# Shaping a minibinder for a Lachnospiraceae transposase domain

The target is the transposase InsH N-terminal domain-containing protein from Lachnospiraceae.

Target sequence: MLNNKYYNEFFEIGQQKINFSFFELCLPDDDPVYTLKKVMEELDFSGLLANCSDKGRIGYNPIMMYAVVTYANMRGVRAVDRIVELCERDLAFIWLTKGQRPKRDAFYEFKNKKTDG

Starting binder: EKKKIKEKLLKKLIRAQKTLKSEAKMKRILRKKAASDSNSEDVKEALKILEKRTSKFIKKILQINMILIFFNFF

Predicted structure:
């Protein structure tokens, strides 16, 4: 399929956008996180999503998890516990996750799912 | 070999991250200059080029992170 339901969910394809005035006021419109999401729309996620075809309990959208890890690396953060803190406290990460709060186990499962061979 | 590939990719990630940080700093300077100086044609062009570069480096970081996730490393 050209479009996957994780893709449509993360990029909000076919959804009515809810007006989130808070983010418009507090997260500057030139924040790199917006550029990240736009660039990600152009990518092929078939490799990432191949391990999610049997996704009973992965937890979170794998495209979202990929975006979170990438933005953390752009910010110089690579430790999982630090990334968890950012998702709880950082406005850009909260925007990326839509207020979801992935914990350490979610990142570990995301990481292990990709290497399960 | 798996460890060697991870080290090589991590070096590339660090290099790309440094470039992105440098570009973000330059974008801030150029935006400040464009706001304060009405003769801004050179500044606008430079800002346009820098925005293109930033997108390119973000794509590179994304590619590196996809590979690092594949090797169970971050």
């Amino acid at each position: 399929m050209l479009n996957n339901k994780y893709y449509n969910e993360f990029f909000e394809i076919g959804q009515q956008k809810i007006n989130f005035s808070f983010f418009e006021l507090c997260l500057p419109d030139d924040d790199p996180v917006y550029t990240l999401k736009k660039v990600m729309e152009e990518l092929d996620f078939s490799g990432l999503l191949a391990n999610c075809s049997d996704k009973g309990r992965i937890g979170y959208n794998p495209i979202m998890m990929y975006a979170v890890v990438t933005y953390a690396n752009m910010r110089g953060v690579r430790a999982v516990d630090r990334i968890v803190e950012l998702c709880e406290r950082d406005l850009a990460f909260i925007w990326l996750t839509k207020g979801q709060r992935p914990k350490r186990d979610a990142f570990y499962e995301f990481k292990n799912k990709k290497t399960d061979g | 070999e798996k460890k060697k590939i991870k080290e090589k990719l991590l070096k590339k990630l660090i290099r790309a991250q440094k470039t992105l940080k440098s570009e973000a700093k330059m974008k801030r300077i150029l935006r400040k200059k464009a706001a304060s100086d009405s003769n801004s044609e050179d500044v606008k062009e430079a800002l346009k080029i820098l925005e293109k570069r930033t997108s390119k480096f973000i794509k590179k970081i994304l590619q590196i992170n996809m590979i690092l996730i594949f090797f169970n490393f971050f």

Every structure and every effect on binding described here comes from computation, not experiment.

## The binder's second helix and tail

Problem: What does L62->I do in the second helix?

Solution: It ranks worse than its parent, the starting design. Isoleucine branches closer to the backbone than leucine, but neither design docks reliably, so contacts cannot explain the difference.

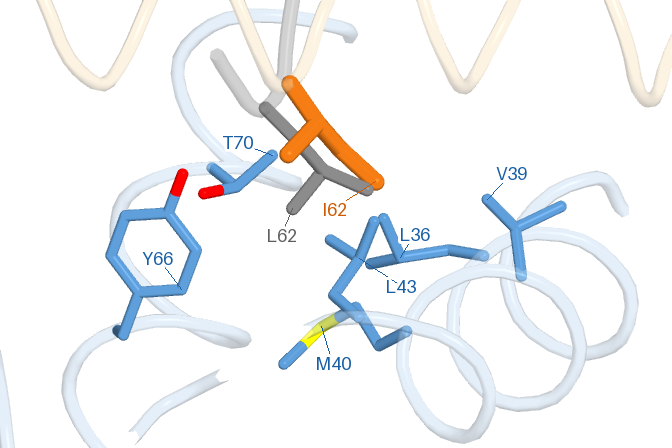
L62->I near target L36, M40 and Y66, with the old side chain gray, the new one orange and target residues blue. In every panel, a dashed line is a polar contact in that particular model; the text counts only contacts that most of the models share.

Problem: Does K59->N, in the same helix, matter?

Solution: Predicted binding is essentially unchanged. Removing the positive charge leaves the binder's placement uncertain, and the parent stays.

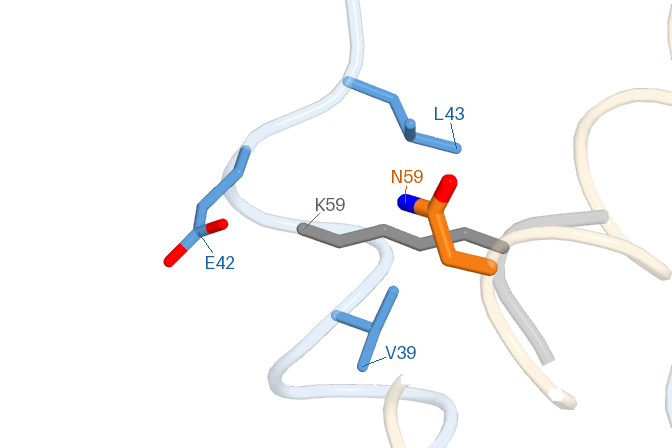
K59->N near target V39, E42 and L43.

Problem: What about N72->G in the tail loop?

Solution: The candidate ranks about level and is dropped. Glycine allows more backbone flexibility, but there is still no dependable interface to inspect.

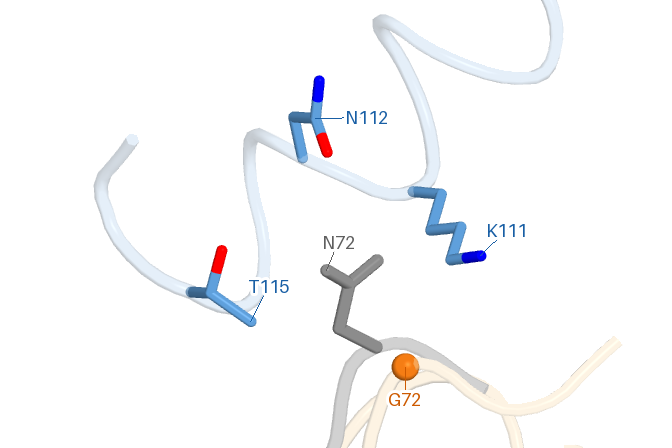
N72->G near target K111, N112 and T115.

## The two helices together

Problem: How does L20->I/I69->L, one substitution per helix, fare?

Solution: It is predicted to strengthen binding and becomes the parent. A credible pose emerges, with binder I20 against target M74 and binder L69 against target F110 and K114. Both swaps change shape while staying hydrophobic, suggesting a better fit, though neither can be credited alone.

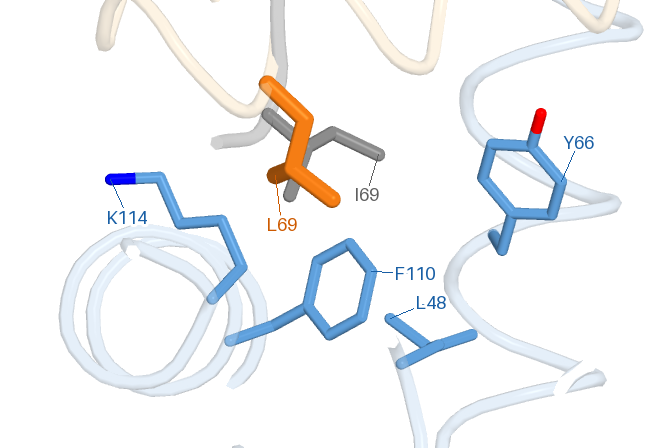
I69->L near target Y66, F110 and K114.

Problem: What follows from Q63->M/L69->Y in the second helix?

Solution: The modelled interaction gets weaker, so the parent stands. Binder Q63 only grazes target Y66 in the parent, whereas L69 rests on target F110 and K114. The candidate has no reliable placement, perhaps because tyrosine is too bulky for that spot.

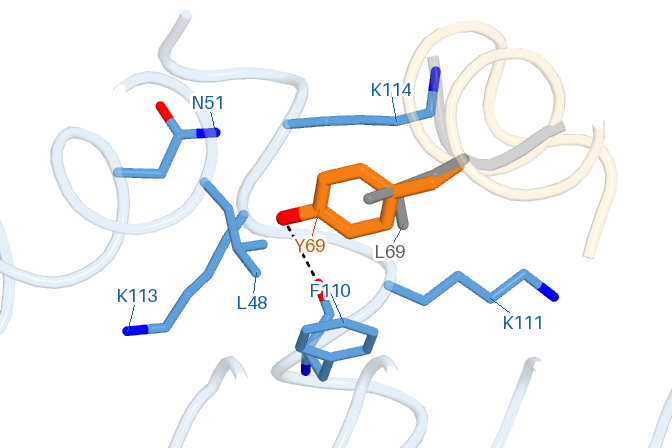
L69->Y near target F110, K111 and K114.

Problem: What does Q17->N/R31->L do in the first helix?

Solution: It ranks better and is carried forward. The shorter N17 keeps glutamine's contact with target M74 and adds hydrogen bonding to the backbone of target N73 and M74. Binder L31 gives up arginine's salt bridge to target D30 but lies against both D29 and D30. Binder A24 now meets target P32, while K27 and R28 reach D30. These gains may together outweigh the lost bridge.

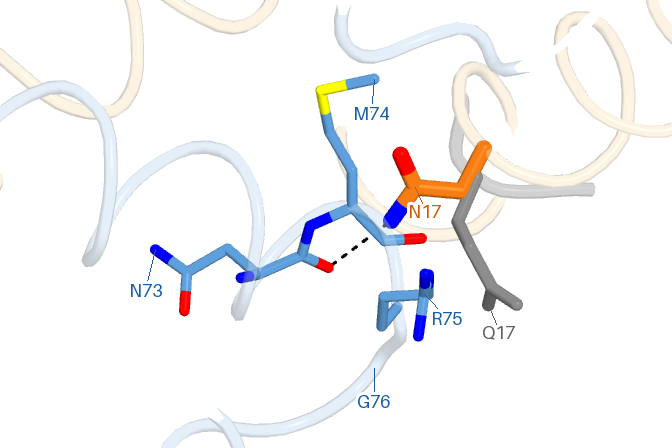
Q17->N near target N73, M74 and G76.

## The second helix's side chains

Problem: How does the binder take L62->H/L69->E?

Solution: Predicted binding is greatly impaired, and the candidate is discarded. The parent's L62 nestles among target L36, V39, M40, L43, Y66 and T70, while its L69 touches F110 and K114. The pose becomes uncertain, plausibly because polar groups are costly to bury against these largely hydrophobic surfaces.

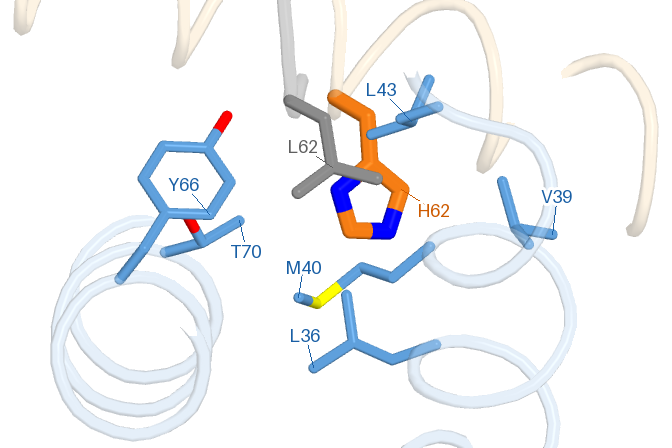
L62->H near target L36, V39, M40 and Y66.

Problem: What happens with F70->E alone?

Solution: The ranking hardly moves, and the parent is retained. Binder F70 touches target G47 and L48, while glutamate finds no lasting partner. The ring's contacts therefore seem dispensable.

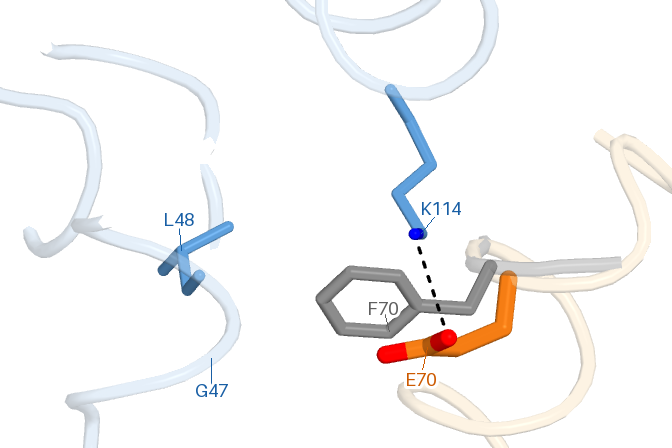
F70->E near target G47, L48 and K114.

## Across the helices and tail

Problem: What comes of A24->H/I58->S, one in each helix?

Solution: The modelled interaction gets much weaker, leaving the parent in place. Binder A24 sits against target P32, and I58 covers target T35, L36, V39 and M74. Histidine may crowd the first site and serine may underfill the second. Either could explain why the candidate no longer docks convincingly.

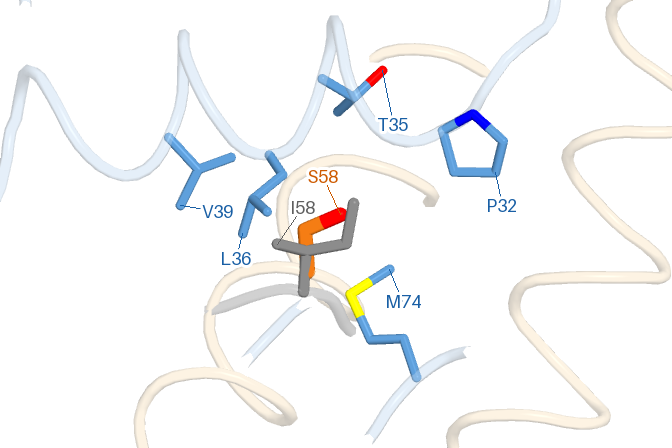
I58->S, laid onto the parent's pose, near target T35, L36, V39 and M74.

Problem: How does L10->F/N17->L/K27->P/F74->E, spanning the first helix and tail, compare?

Solution: It ranks far worse and is set aside. In the parent, binder L10, K27 and F74 touch target R78, D30 and K111 respectively, and N17 bonds to the target backbone. The candidate lacks a dependable pose. Leucine cannot make asparagine's side-chain hydrogen bonds and proline tends to disrupt helices, but the blame cannot be divided.

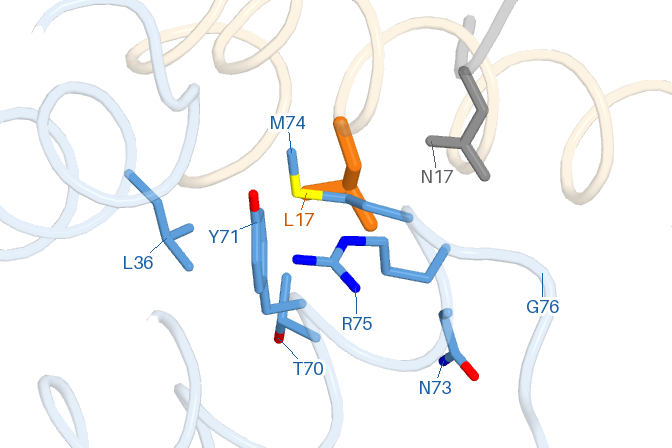
N17->L, laid onto the parent's pose, near target N73, M74 and G76.

## The middle of the second helix

Problem: What is the effect of N65->T?

Solution: This substitution is predicted to improve binding and joins the parent. Binder N65 touches and hydrogen-bonds to target N73. Threonine keeps that bond and adds contact with target Y66, V69 and T70, probably helped by its methyl group.

Elsewhere, binder F74 gains target R78, L62 loses target V39, and N17 loses its bond to target N73 and its side-on contact with M74.

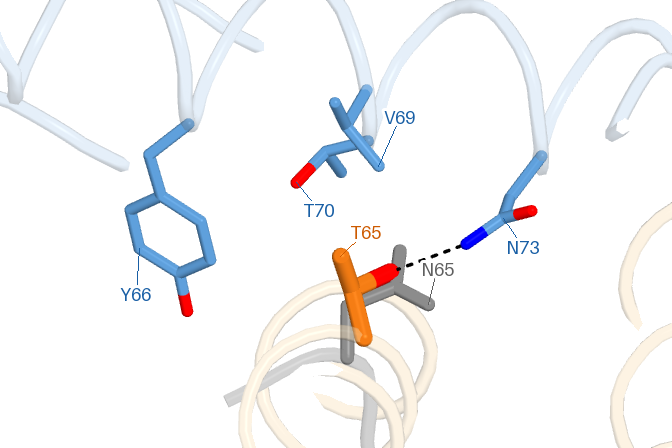
N65->T near target Y66, V69, T70 and N73.

Problem: And I61->V, one helical turn earlier?

Solution: The modelled interaction gets stronger, making this the new parent. Both side chains touch target M74, but binder N17 now recovers its contact with that residue and its bond to the target's N73 backbone. Being one carbon smaller, valine may let the first helix settle closer.

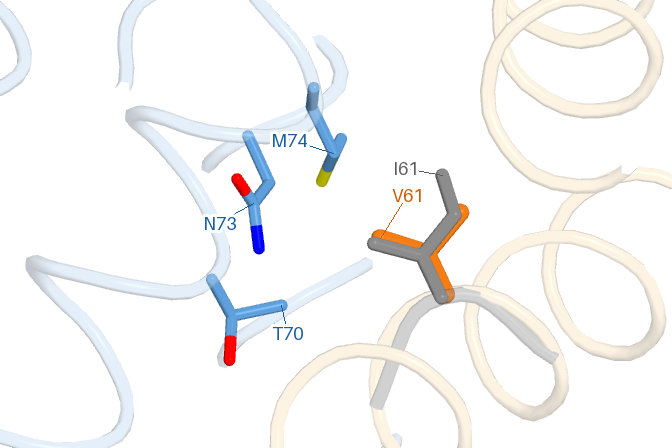
I61->V near target T70, N73 and M74.

## The tail and the helical faces

Problem: Where does I20->L/R28->V/I58->F/F74->K lead?

Solution: It is predicted to weaken binding sharply and is not kept. The parent's I20 meets target P32, R28 meets D30, and I58 covers the patch around L36. Its F74 lies against target V69, N73, R78 and K111. No trustworthy pose remains. Phenylalanine may overfill the isoleucine site, and lysine may be repelled by target R78 and K111, but neither idea is tested alone.

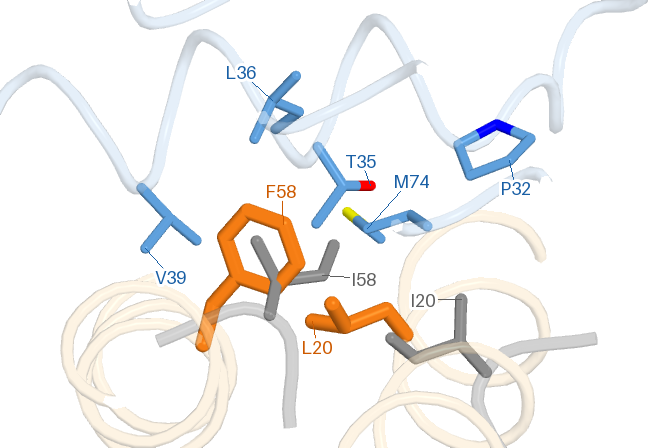
I58->F and I20->L near target P32, L36, V39 and M74.

Problem: What about K6->F/E41->K/F70->E/F74->M, spread along the binder?

Solution: The candidate ranks better, and all its substitutions are carried forward. Binder positions 6 and 41 have no steady target contact before or after, and position 70 only brushes target K114 and T115 either way.

Binder M74 keeps phenylalanine's contacts with target V69, N73 and R78 and the backbone hydrogen bond with K111, though it no longer rests against K111. Binder M66 gains target K114, while L10 slips from R78. These small shifts do not clearly explain the gain.

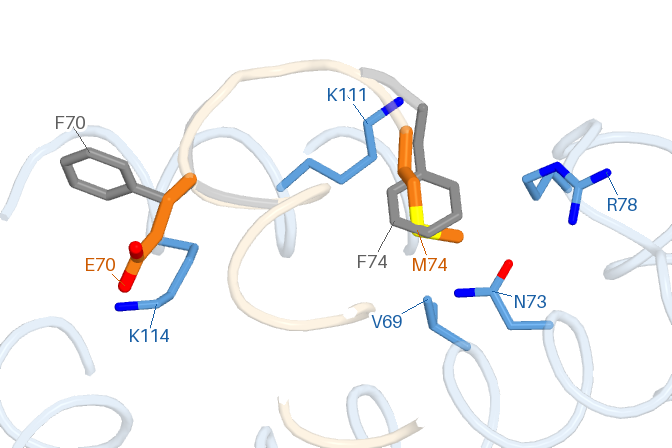
F74->M and F70->E near target V69, N73, R78, K111 and K114.

Problem: How does L10->S/A24->K/M66->L/M74->Q fare across both helices and the tail?

Solution: Predicted binding is far weaker, so the parent remains. The binder shifts: K24 touches target D30 and bonds to its backbone, where alanine met P32. Binder L66 keeps target Y66 but trades K114 for L43, F45 and L48. Binder Q74 loses methionine's hold on the target, while position 10 only skims R78 either way.

Binder K59 gains a salt bridge to target E42, and L62 gains V39 and L43. However, N17 loses its bond to target N73, and K27 and R28 leave D30. The new contacts apparently cannot replace the old anchors.

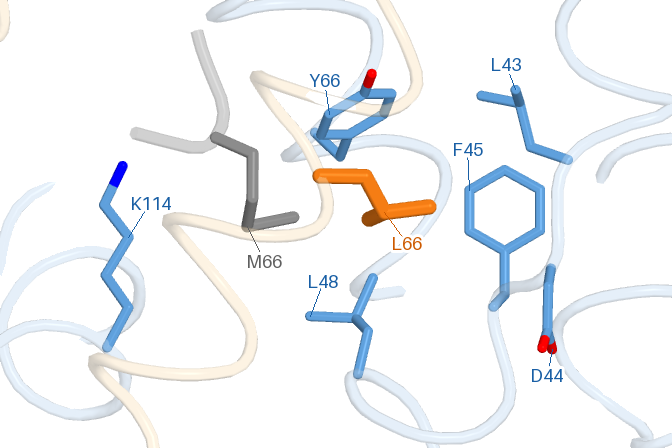
M66->L near target L43, F45, L48 and Y66.

Problem: What does E23->P/L31->R/S55->A/T65->N do to the two helices?

Solution: It ranks far worse and is rejected, with its placement unresolved. In the parent, E23 has no steady partner, S55 grazes target T35 and V39, and L31 lies against D29 and D30. Returning T65 to asparagine undoes a predicted gain around target Y66, V69 and T70. Proline may also distort the first helix, so no single cause stands out.

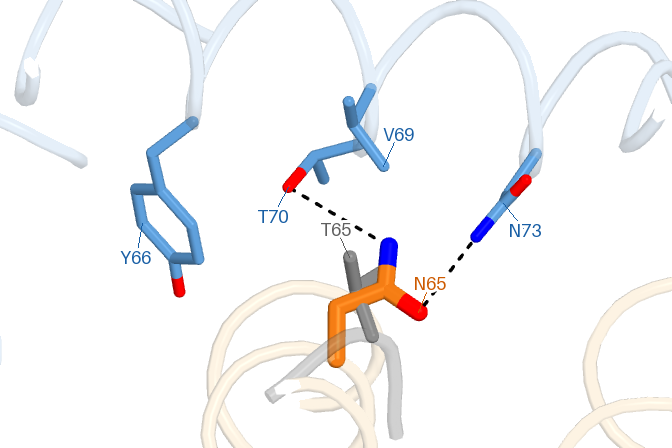
T65->N near target Y66, V69, T70 and N73.

## What the target wants

The best design is the candidate that introduces K6->F/E41->K/F70->E/F74->M. It ranks far better than the start and has a confidently predicted interface.

Final binder: EKKKIFEKLLKKLIRANKTIKSEAKMKRILLKKAASDSNSKDVKEALKILEKRTSKFIKKVLQITMILLEFNFM

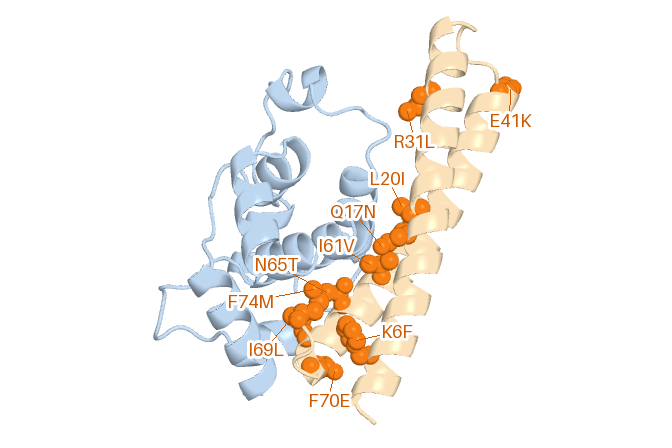
The final complex, with the target pale blue, the binder pale orange and side chains that differ from the start as orange spheres.

The predictions favor a hydrophobic second-helix face, with binder I58 and L62 over the target's L36 patch, a compact V61 against target M74, and L69 against F110. Binder position 65 does better with threonine, which combines nonpolar contact with a hydrogen bond to target N73. The single substitutions at 61 and 65 give the clearest evidence.

In the first helix, the models favor a short hydrogen-bonding N17 at the target backbone, I20 and a small A24 against target P32, and K27, R28 and L31 around D30. The tail suits a hydrophobic residue at binder position 74, near target V69 and R78, while position 70 tolerates glutamate.

The predictions argue against polar residues at binder positions 58, 62, 69 and 74, larger side chains at 24, 58 and 69, and proline within the first helix. These warnings are less certain, because they come from substitutions made in groups.